Designing a minibinder against the antiterminator LoaP

The target is LoaP from Spirochaetales, possibly a single domain of it: MNYYAVQVQTGNEEKIIDKAKKILQDRLDKQNFLFPKKSLKIRKSGLFKQELKPIFPGYFFIQVENIDTELYNTLKSIHGFYRFLKNNQEITPLTGKDLSILQHFLKFGQNISASQVYFDENDRICIVEGPLKGLEGLIIKVDKRKKRAKIKMDFANDSILIDLGFELIKGLE

The starting design is a helical minibinder of 64 residues: QTRAEREETEEARRDRYNAARIAFFKEMDDYEHELDDLDDDEKEARARVERKMQRARERMKKVQ

In silico complex, binder last:
């Protein structure tokens, strides 16, 4: 089983997945569509609320043995589909760093929660558990007010930014 | 608007449009991160980013 990245119009990832599933109905047992999200606390119009945001905006992933002609043509027919990575002429599974990054987030499920952290005597963020664990070296900014750590990483030969939420460990604050 | 442009295949036109949309959304995502890093009272810096975003939207309209 391999993982393939599909690049699509940002904001339409789930709609495209749903449409593809309806077209593929009897053949869905051969592939698994993946759209990992993160939970963030967001202030909108003076209200504080939890929202789910894509970890990889503009991407979803397919776990499948290979991208056959039927699957390819199905996705190509849907408005908002742009390409498979590497490109539509050379569709390759994720490997190396790209695969490791995807698998890192997937191990926390489809909707990942805030990491549990504390700040040491030098005011450095220390990750106890959660999605930020193992990504400490990629943190480029910590926003204590918004309880977010911004990570910068390479994915699909591009530099991307991901904000991940955190909470202070109860009793270690 | 040459005659060579009229002979351009639908596939090539679709690929250019998709590439433009991908670049546009990547640029907008970068600007959203810049805005998220600014405080609400940094009005001049925020306005500068918002103008860049508006210019990007205008460029994308011309592709359609």
């Amino acid at each position: 089983m391999n993982y393939y990245a599909v690049q699509v119009q940002t904001g339409n990832e789930e709609k495209i997945i749903d449409k593809a599933k309806k077209i593929l109905q009897d053949r869905l047992d051969k592939q698994n569509f993946l759209f990992p999200k993160k939970s963030l606390k967001i202030r909108k119009s003076g209200l504080f609320k939890q929202e789910l945001k894509p970890i990889f905006p503009g991407y979803f992933f397919i776990q499948v043995e290979n991208i056959d002609t039927e699957l390819y043509n199905t996705l190509k027919s849907i408005h908002g589909f742009y390409r498979f990575l590497k490109n539509n002429q050379e569709i390759t599974p994720l490997t190396g760093k790209d695969l490791s990054i995807l698998q890192h987030f997937l191990k926390f499920g489809q909707n990942i929660s805030a990491s549990q952290v504390y700040f040491d005597e030098n005011d450095r963020i220390c990750i106890v558990e959660g999605p930020l664990k193992g990504l400490e070296g990629l943190i480029i900014k910590v926003d204590k007010r918004k309880k977010r750590a911004k990570i910068k990483m390479d994915f699909a030969n591009d530099s991307i930014l991901i904000d991940l939420g955190f909470e202070l460990i109860k009793g270690l604050e | 608007q040459t005659r060579a442009e009229r002979e351009e295949t639908e596939e090539a036109r679709r690929d250019r449009y998709n590439a433009a949309r991908i670049a546009f959304f990547k640029e907008m995502d970068d600007y959203e991160h810049e805005l998220d890093d600014l405080d609400d009272d940094e009005k001049e810096a925020r306005a500068r980013v918002e103008r860049k975003m508006q210019r990007a939207r205008e460029r994308m309209k011309k592709v359609q």

The target site is mostly strands and loops. It includes Q7 to T10, P57, Y82 and R83, the stretch from D158 to D163, and the basic residues K141, R145, K146 and K150. The binder lays its first helix across this surface. All structures and binding outcomes here are predictions from modeling, not measurements. Each step edits the binder and is compared with the running best, initially the starting design.

Step 1, A20→E, is predicted to bind much more tightly and becomes the running best. Neither alanine nor glutamate at this first-helix position keeps steady contact with the target, so the contacts do not explain the gain.

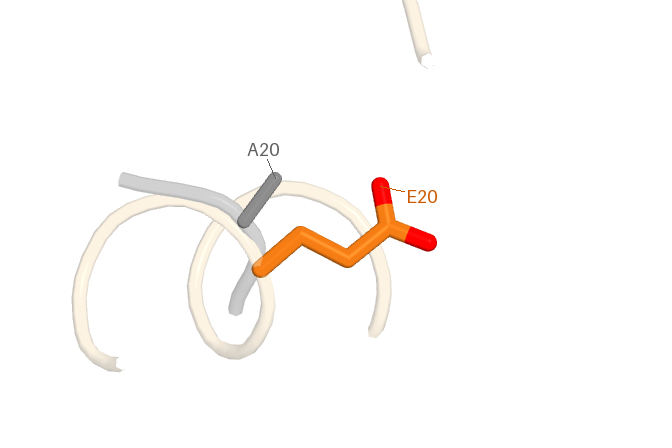
A20→E, with no target residue near enough to draw; close-ups show old side chains in gray, new ones in orange and target residues in blue. Here and below, any dashes link polar atoms that lie close in one sampled model; the text goes by what most predictions agree on, which may be fewer bonds.

Step 2, E11→F, is predicted to weaken binding greatly and is dropped. The glutamate, early in the first helix, only grazes target Y72, K76, N88 and Q89. With phenylalanine, the model cannot place the binder reliably. A bulky ring may fit poorly at this largely polar edge.

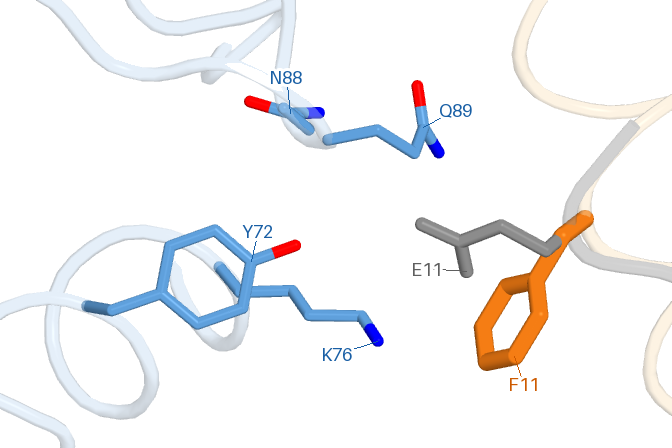
E11→F with target Y72, K76, N88 and Q89.

In step 3, A19→D, the predicted effect is negative, and alanine stays. Alanine has no steady target contact, while aspartate forms a salt bridge with target R83. Binder F25, however, loses its packing against target Y82. That loss, or aspartate's poor helix propensity, may outweigh the new charge pair.

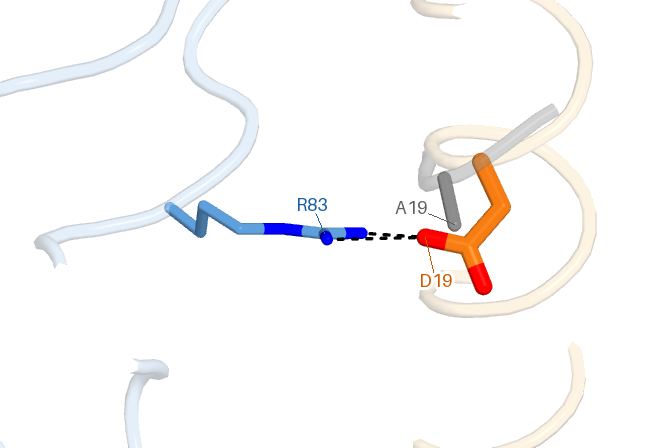
A19→D with target R83.

Step 4, H33→Q, is strongly disfavored by the calculation and is not kept. Histidine hydrogen-bonds to target K150 and the backbone of target L161, and also rests against L161. Glutamine hardly reaches either, and binder D37 loses its salt bridge to target K141. The ring probably combines shape and hydrogen-bond geometry in a way that a flexible amide cannot.

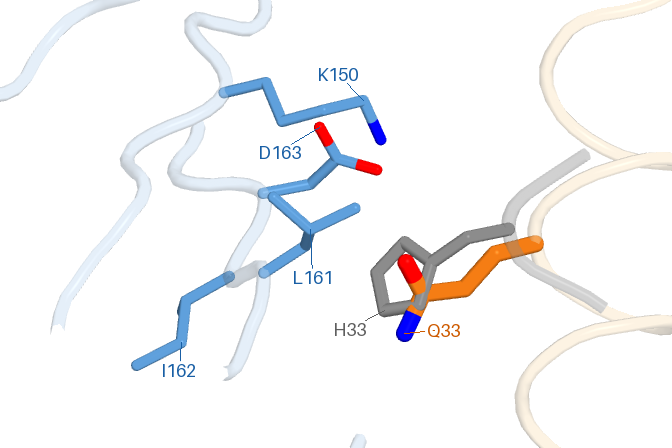
H33→Q with target K150, L161, I162 and D163.

Step 5 combines R21→E, I22→E and K26→F. The variant is much less likely to bind, by the model, and is dropped. In the running best, R21 packs against and hydrogen-bonds to target Y82, I22 nestles among target Q7, Y82 and R83, and K26 bonds to the backbone of target S159. The variant has no dependable placement. Burying a charge at 22 could be costly, but the edits cannot be separated.

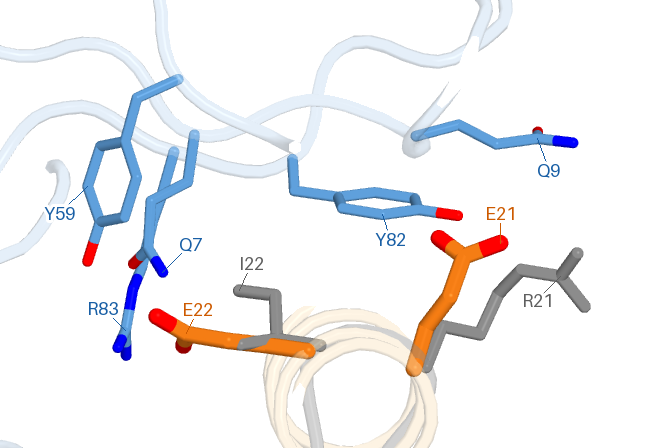
R21→E and I22→E, laid onto the earlier design's pose, with target Q7, Q9, Y59, Y82 and R83.

Step 6 makes E10→P, F25→D and R48→E. It is predicted to strengthen binding, and all three edits carry forward. Binder position 10, and 48 in the second helix, have no steady target contact before or after. F25 lies against target Q9, T10 and Y82, whereas aspartate sits against T10 and hydrogen-bonds to its backbone. This step alone cannot assign the credit.

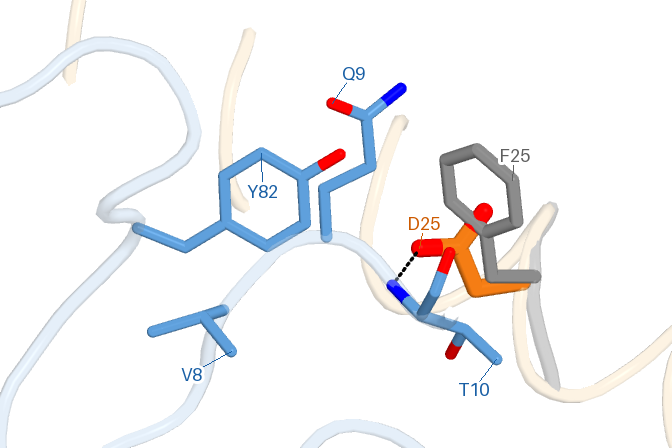
F25→D with target V8, Q9, T10 and Y82.

Step 7, D25→F, is predicted to bind much more weakly, so aspartate stays. The ring returns to target Q9 and T10 but cannot make the backbone hydrogen bond. Binder R21, H33 and D39 also lose polar links to target Y82, D163 and R145, respectively. This reversal isolates position 25 and suggests that hydrogen bonding matters more here than hydrophobic bulk.

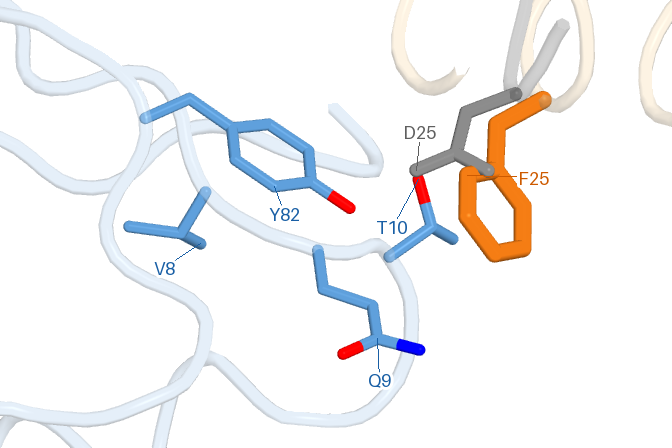
D25→F with target V8, Q9, T10 and Y82.

Step 8 brings E5→L, D25→Q and D29→L. The calculation favors the set, which becomes the running best. Glutamine, longer than aspartate and able to donate as well as accept, hydrogen-bonds to the backbones of target V8 and T10 and to the T10 side chain. Leucine at 29 settles against the nonpolar ring of target P57, which aspartate only brushes. Binder position 5 stays clear of the interface. Either new interaction may help offset the hydrogen bonds that binder R21 and H33 lose to target Y82 and D163.

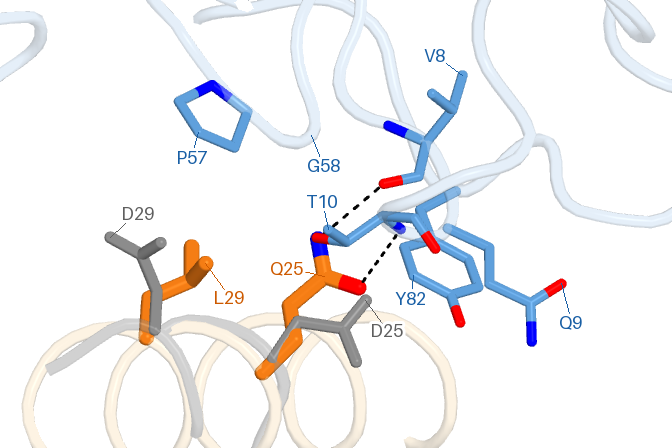
D25→Q and D29→L with target V8, Q9, T10, P57, G58 and Y82.

For step 9, Q25→L, the predicted effect is strongly negative, and glutamine stays. Leucine is similar in size but has no polar group to offer target V8 and T10, and the model finds no reliable binding position. Losing those hydrogen bonds is the likely cause.

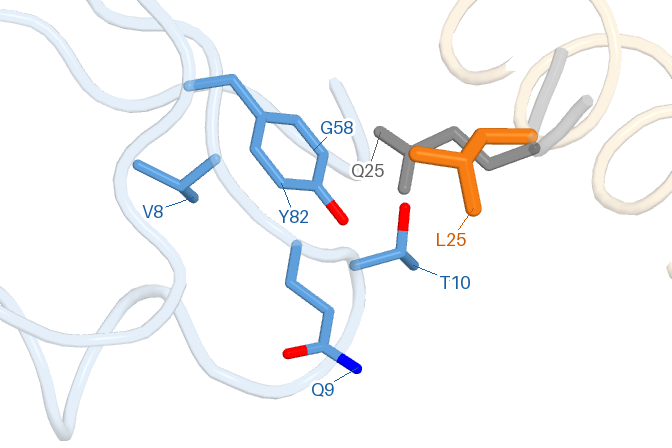
Q25→L with target V8, Q9, T10, G58 and Y82.

Step 10, R21→M, leaves predicted binding about the same, and the running best keeps arginine. Both side chains lie against target Y82. In this design, the position seems to contribute through the length of its side chain more than its charge.

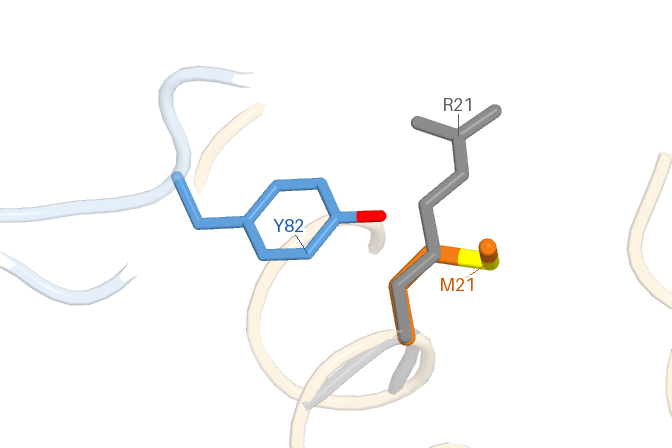
R21→M with target Y82.

Step 11, E11→M, is predicted to be roughly neutral and is not carried forward. By now the glutamate forms a salt bridge with target K76, a residue that methionine only skims. The bridge therefore appears dispensable. Compared with phenylalanine in step 2, a flexible side chain may be easier to accommodate, although the backgrounds differ.

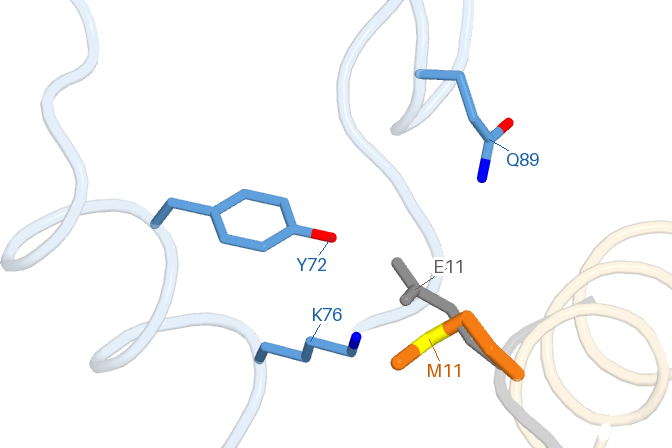
E11→M with target Y72, K76 and Q89.

Step 12 applies D15→H, L29→R and D37→E. It is predicted to weaken binding sharply and is discarded. Before the edits, D15 hydrogen-bonds to target Q89, L29 covers target P57, and D37 forms salt bridges with target K141 and K150. Afterward the binder's placement is uncertain. Arginine may suit the proline poorly, or glutamate may overreach the lysines, but no edit is isolated.

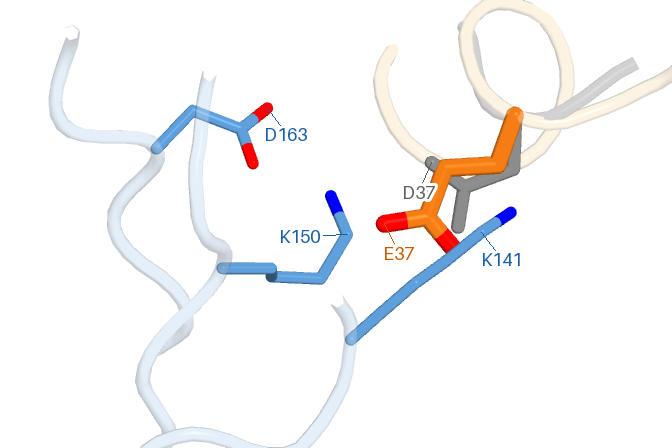
D37→E, laid onto the earlier design's pose, with target K141, K150 and D163.

With N18→I, H33→I and D37→Y, step 13 is far less likely to bind, by the model, and is set aside. I18 still touches target Y82 but lacks asparagine's bond to its backbone. I33 loses histidine's bonds to target K150 and L161. Y37 spreads over target K141, D143, K150 and D163 without aspartate's salt bridges. Binder E11 and D15 lose their polar links too. Nonpolar contact seems a poor replacement for this set of interactions.

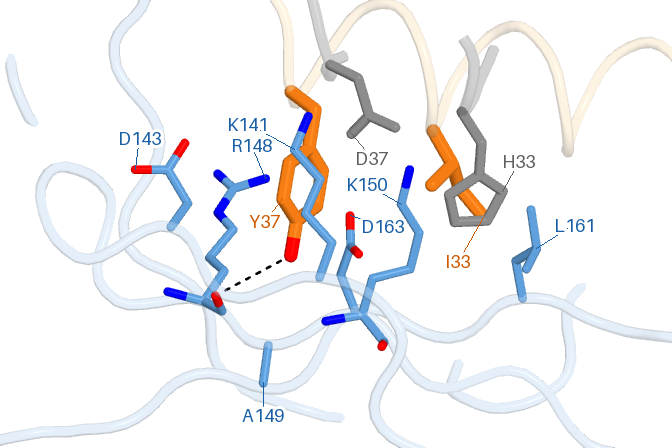
H33→I and D37→Y with target K141, D143, R148, A149, K150, L161 and D163.

Step 14, with T2→S, D15→E and Q25→R, is predicted to bind more weakly and is not kept. Binder position 2 has no steady target contact, and E15 preserves the hydrogen bond to target Q89. Arginine leans on target T10 without glutamine's hydrogen bonds, making position 25 the likeliest cause, though it is not changed alone.

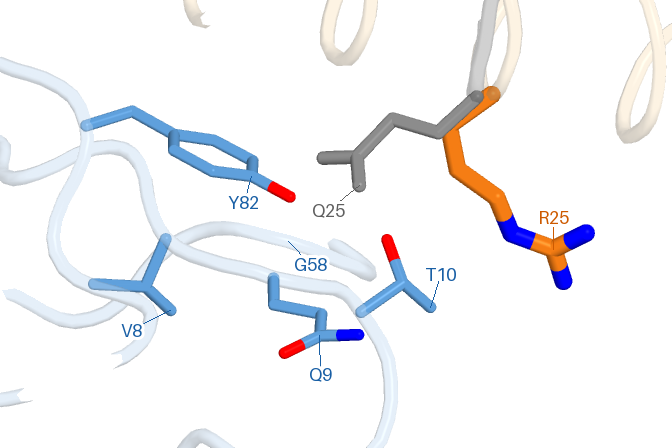
Q25→R with target V8, Q9, T10, G58 and Y82.

Step 15, Q25→K, is strongly disfavored by the calculation, and the running best stands. Lysine makes only glancing contact with target T10 and none of glutamine's hydrogen bonds. Polarity alone is apparently not enough: the side chain must also have the geometry to meet the target backbone.

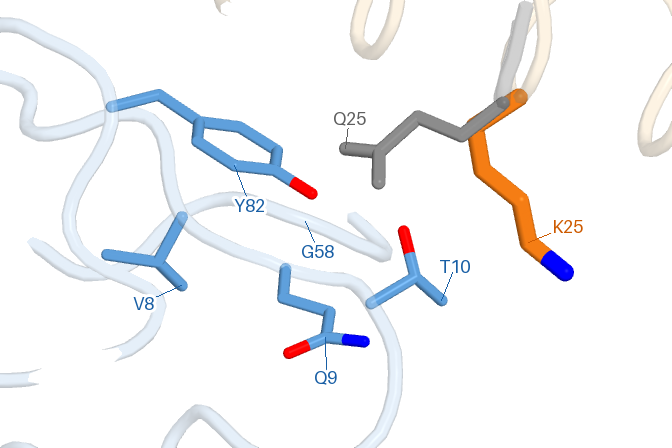
Q25→K with target V8, Q9, T10, G58 and Y82.

Step 16 makes E11→A, I22→T and H33→V. The predicted effect is large and negative, so none is kept, and the model gives no trustworthy arrangement of the complex. Alanine cannot pair with target K76, threonine offers less nonpolar surface to target Q7, Y82 and R83, and valine cannot hydrogen-bond to target K150 or L161. Steps 4 and 11 point toward binder position 33 more than 11, while 22 remains untested alone.

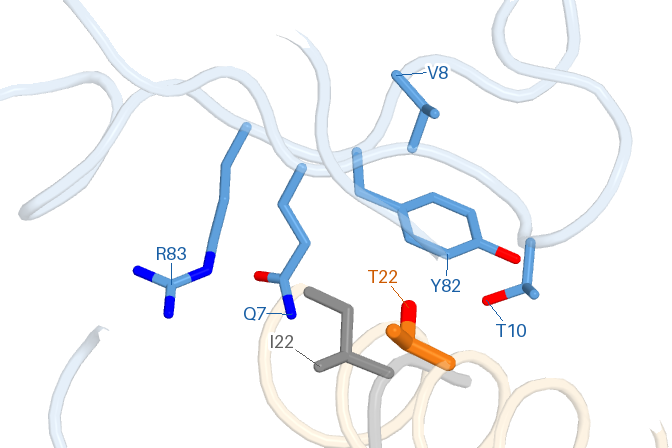
I22→T with target Q7, V8, T10, Y82 and R83.

Step 17 combines P10→E, D15→E and Q25→F. It is predicted to bind much more weakly and is dropped. Binder position 10 remains off the interface, and E15 now scarcely reaches target Q89. Phenylalanine lies against target Q9 and T10 in place of glutamine's hydrogen bonds, while binder R21 regains its bond to target Y82. The result agrees with step 7, though the other edits may contribute.

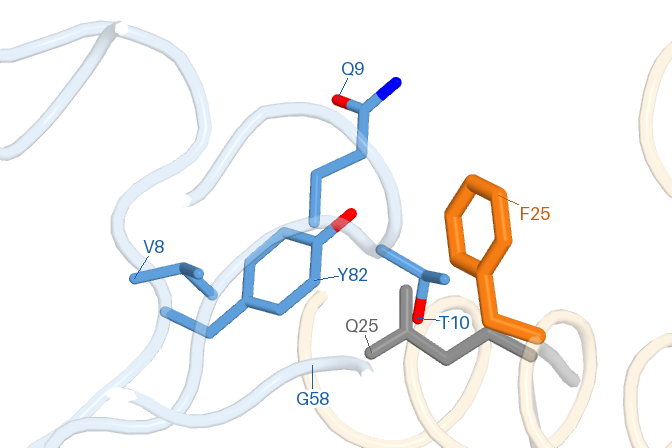
Q25→F with target V8, Q9, T10, G58 and Y82.

The overall best is the design from step 8, which is predicted to bind much more tightly than the start and has a confidently modeled interface. It carries E5→L, E10→P, A20→E, F25→Q, D29→L and R48→E.

Its sequence is: QTRALREETPEARRDRYNAERIAFQKEMLDYEHELDDLDDDEKEARAEVERKMQRARERMKKVQ

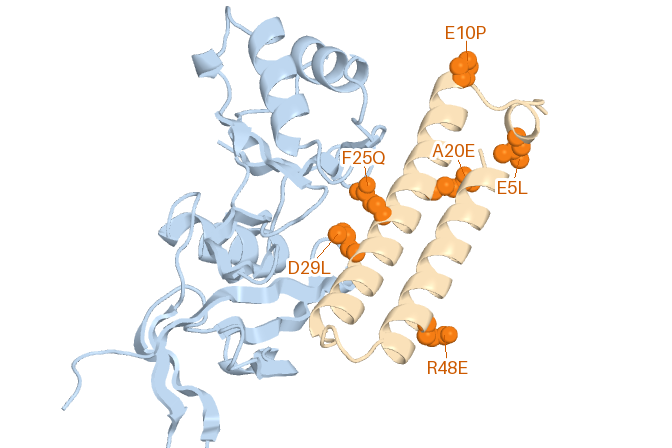
The final complex, with the target pale blue, the binder pale orange and side chains that differ from the start as orange spheres.

Against LoaP, the predictions most clearly favor a binder with glutamine at 25, hydrogen-bonding to target V8 and T10, and histidine at 33, engaging target K150 and L161. Evidence from combined edits also supports keeping N18 and I22 against target Y82, K26 near target S159, L29 on target P57, and D37 between target K141 and K150. Binder positions 11 and 21 tolerate methionine, and glutamate is favored at 20 for reasons the contacts do not reveal. The predictions argue against hydrophobic or long basic side chains at 25, replacing histidine at 33, phenylalanine at 11, and aspartate at 19, despite the salt bridge it adds.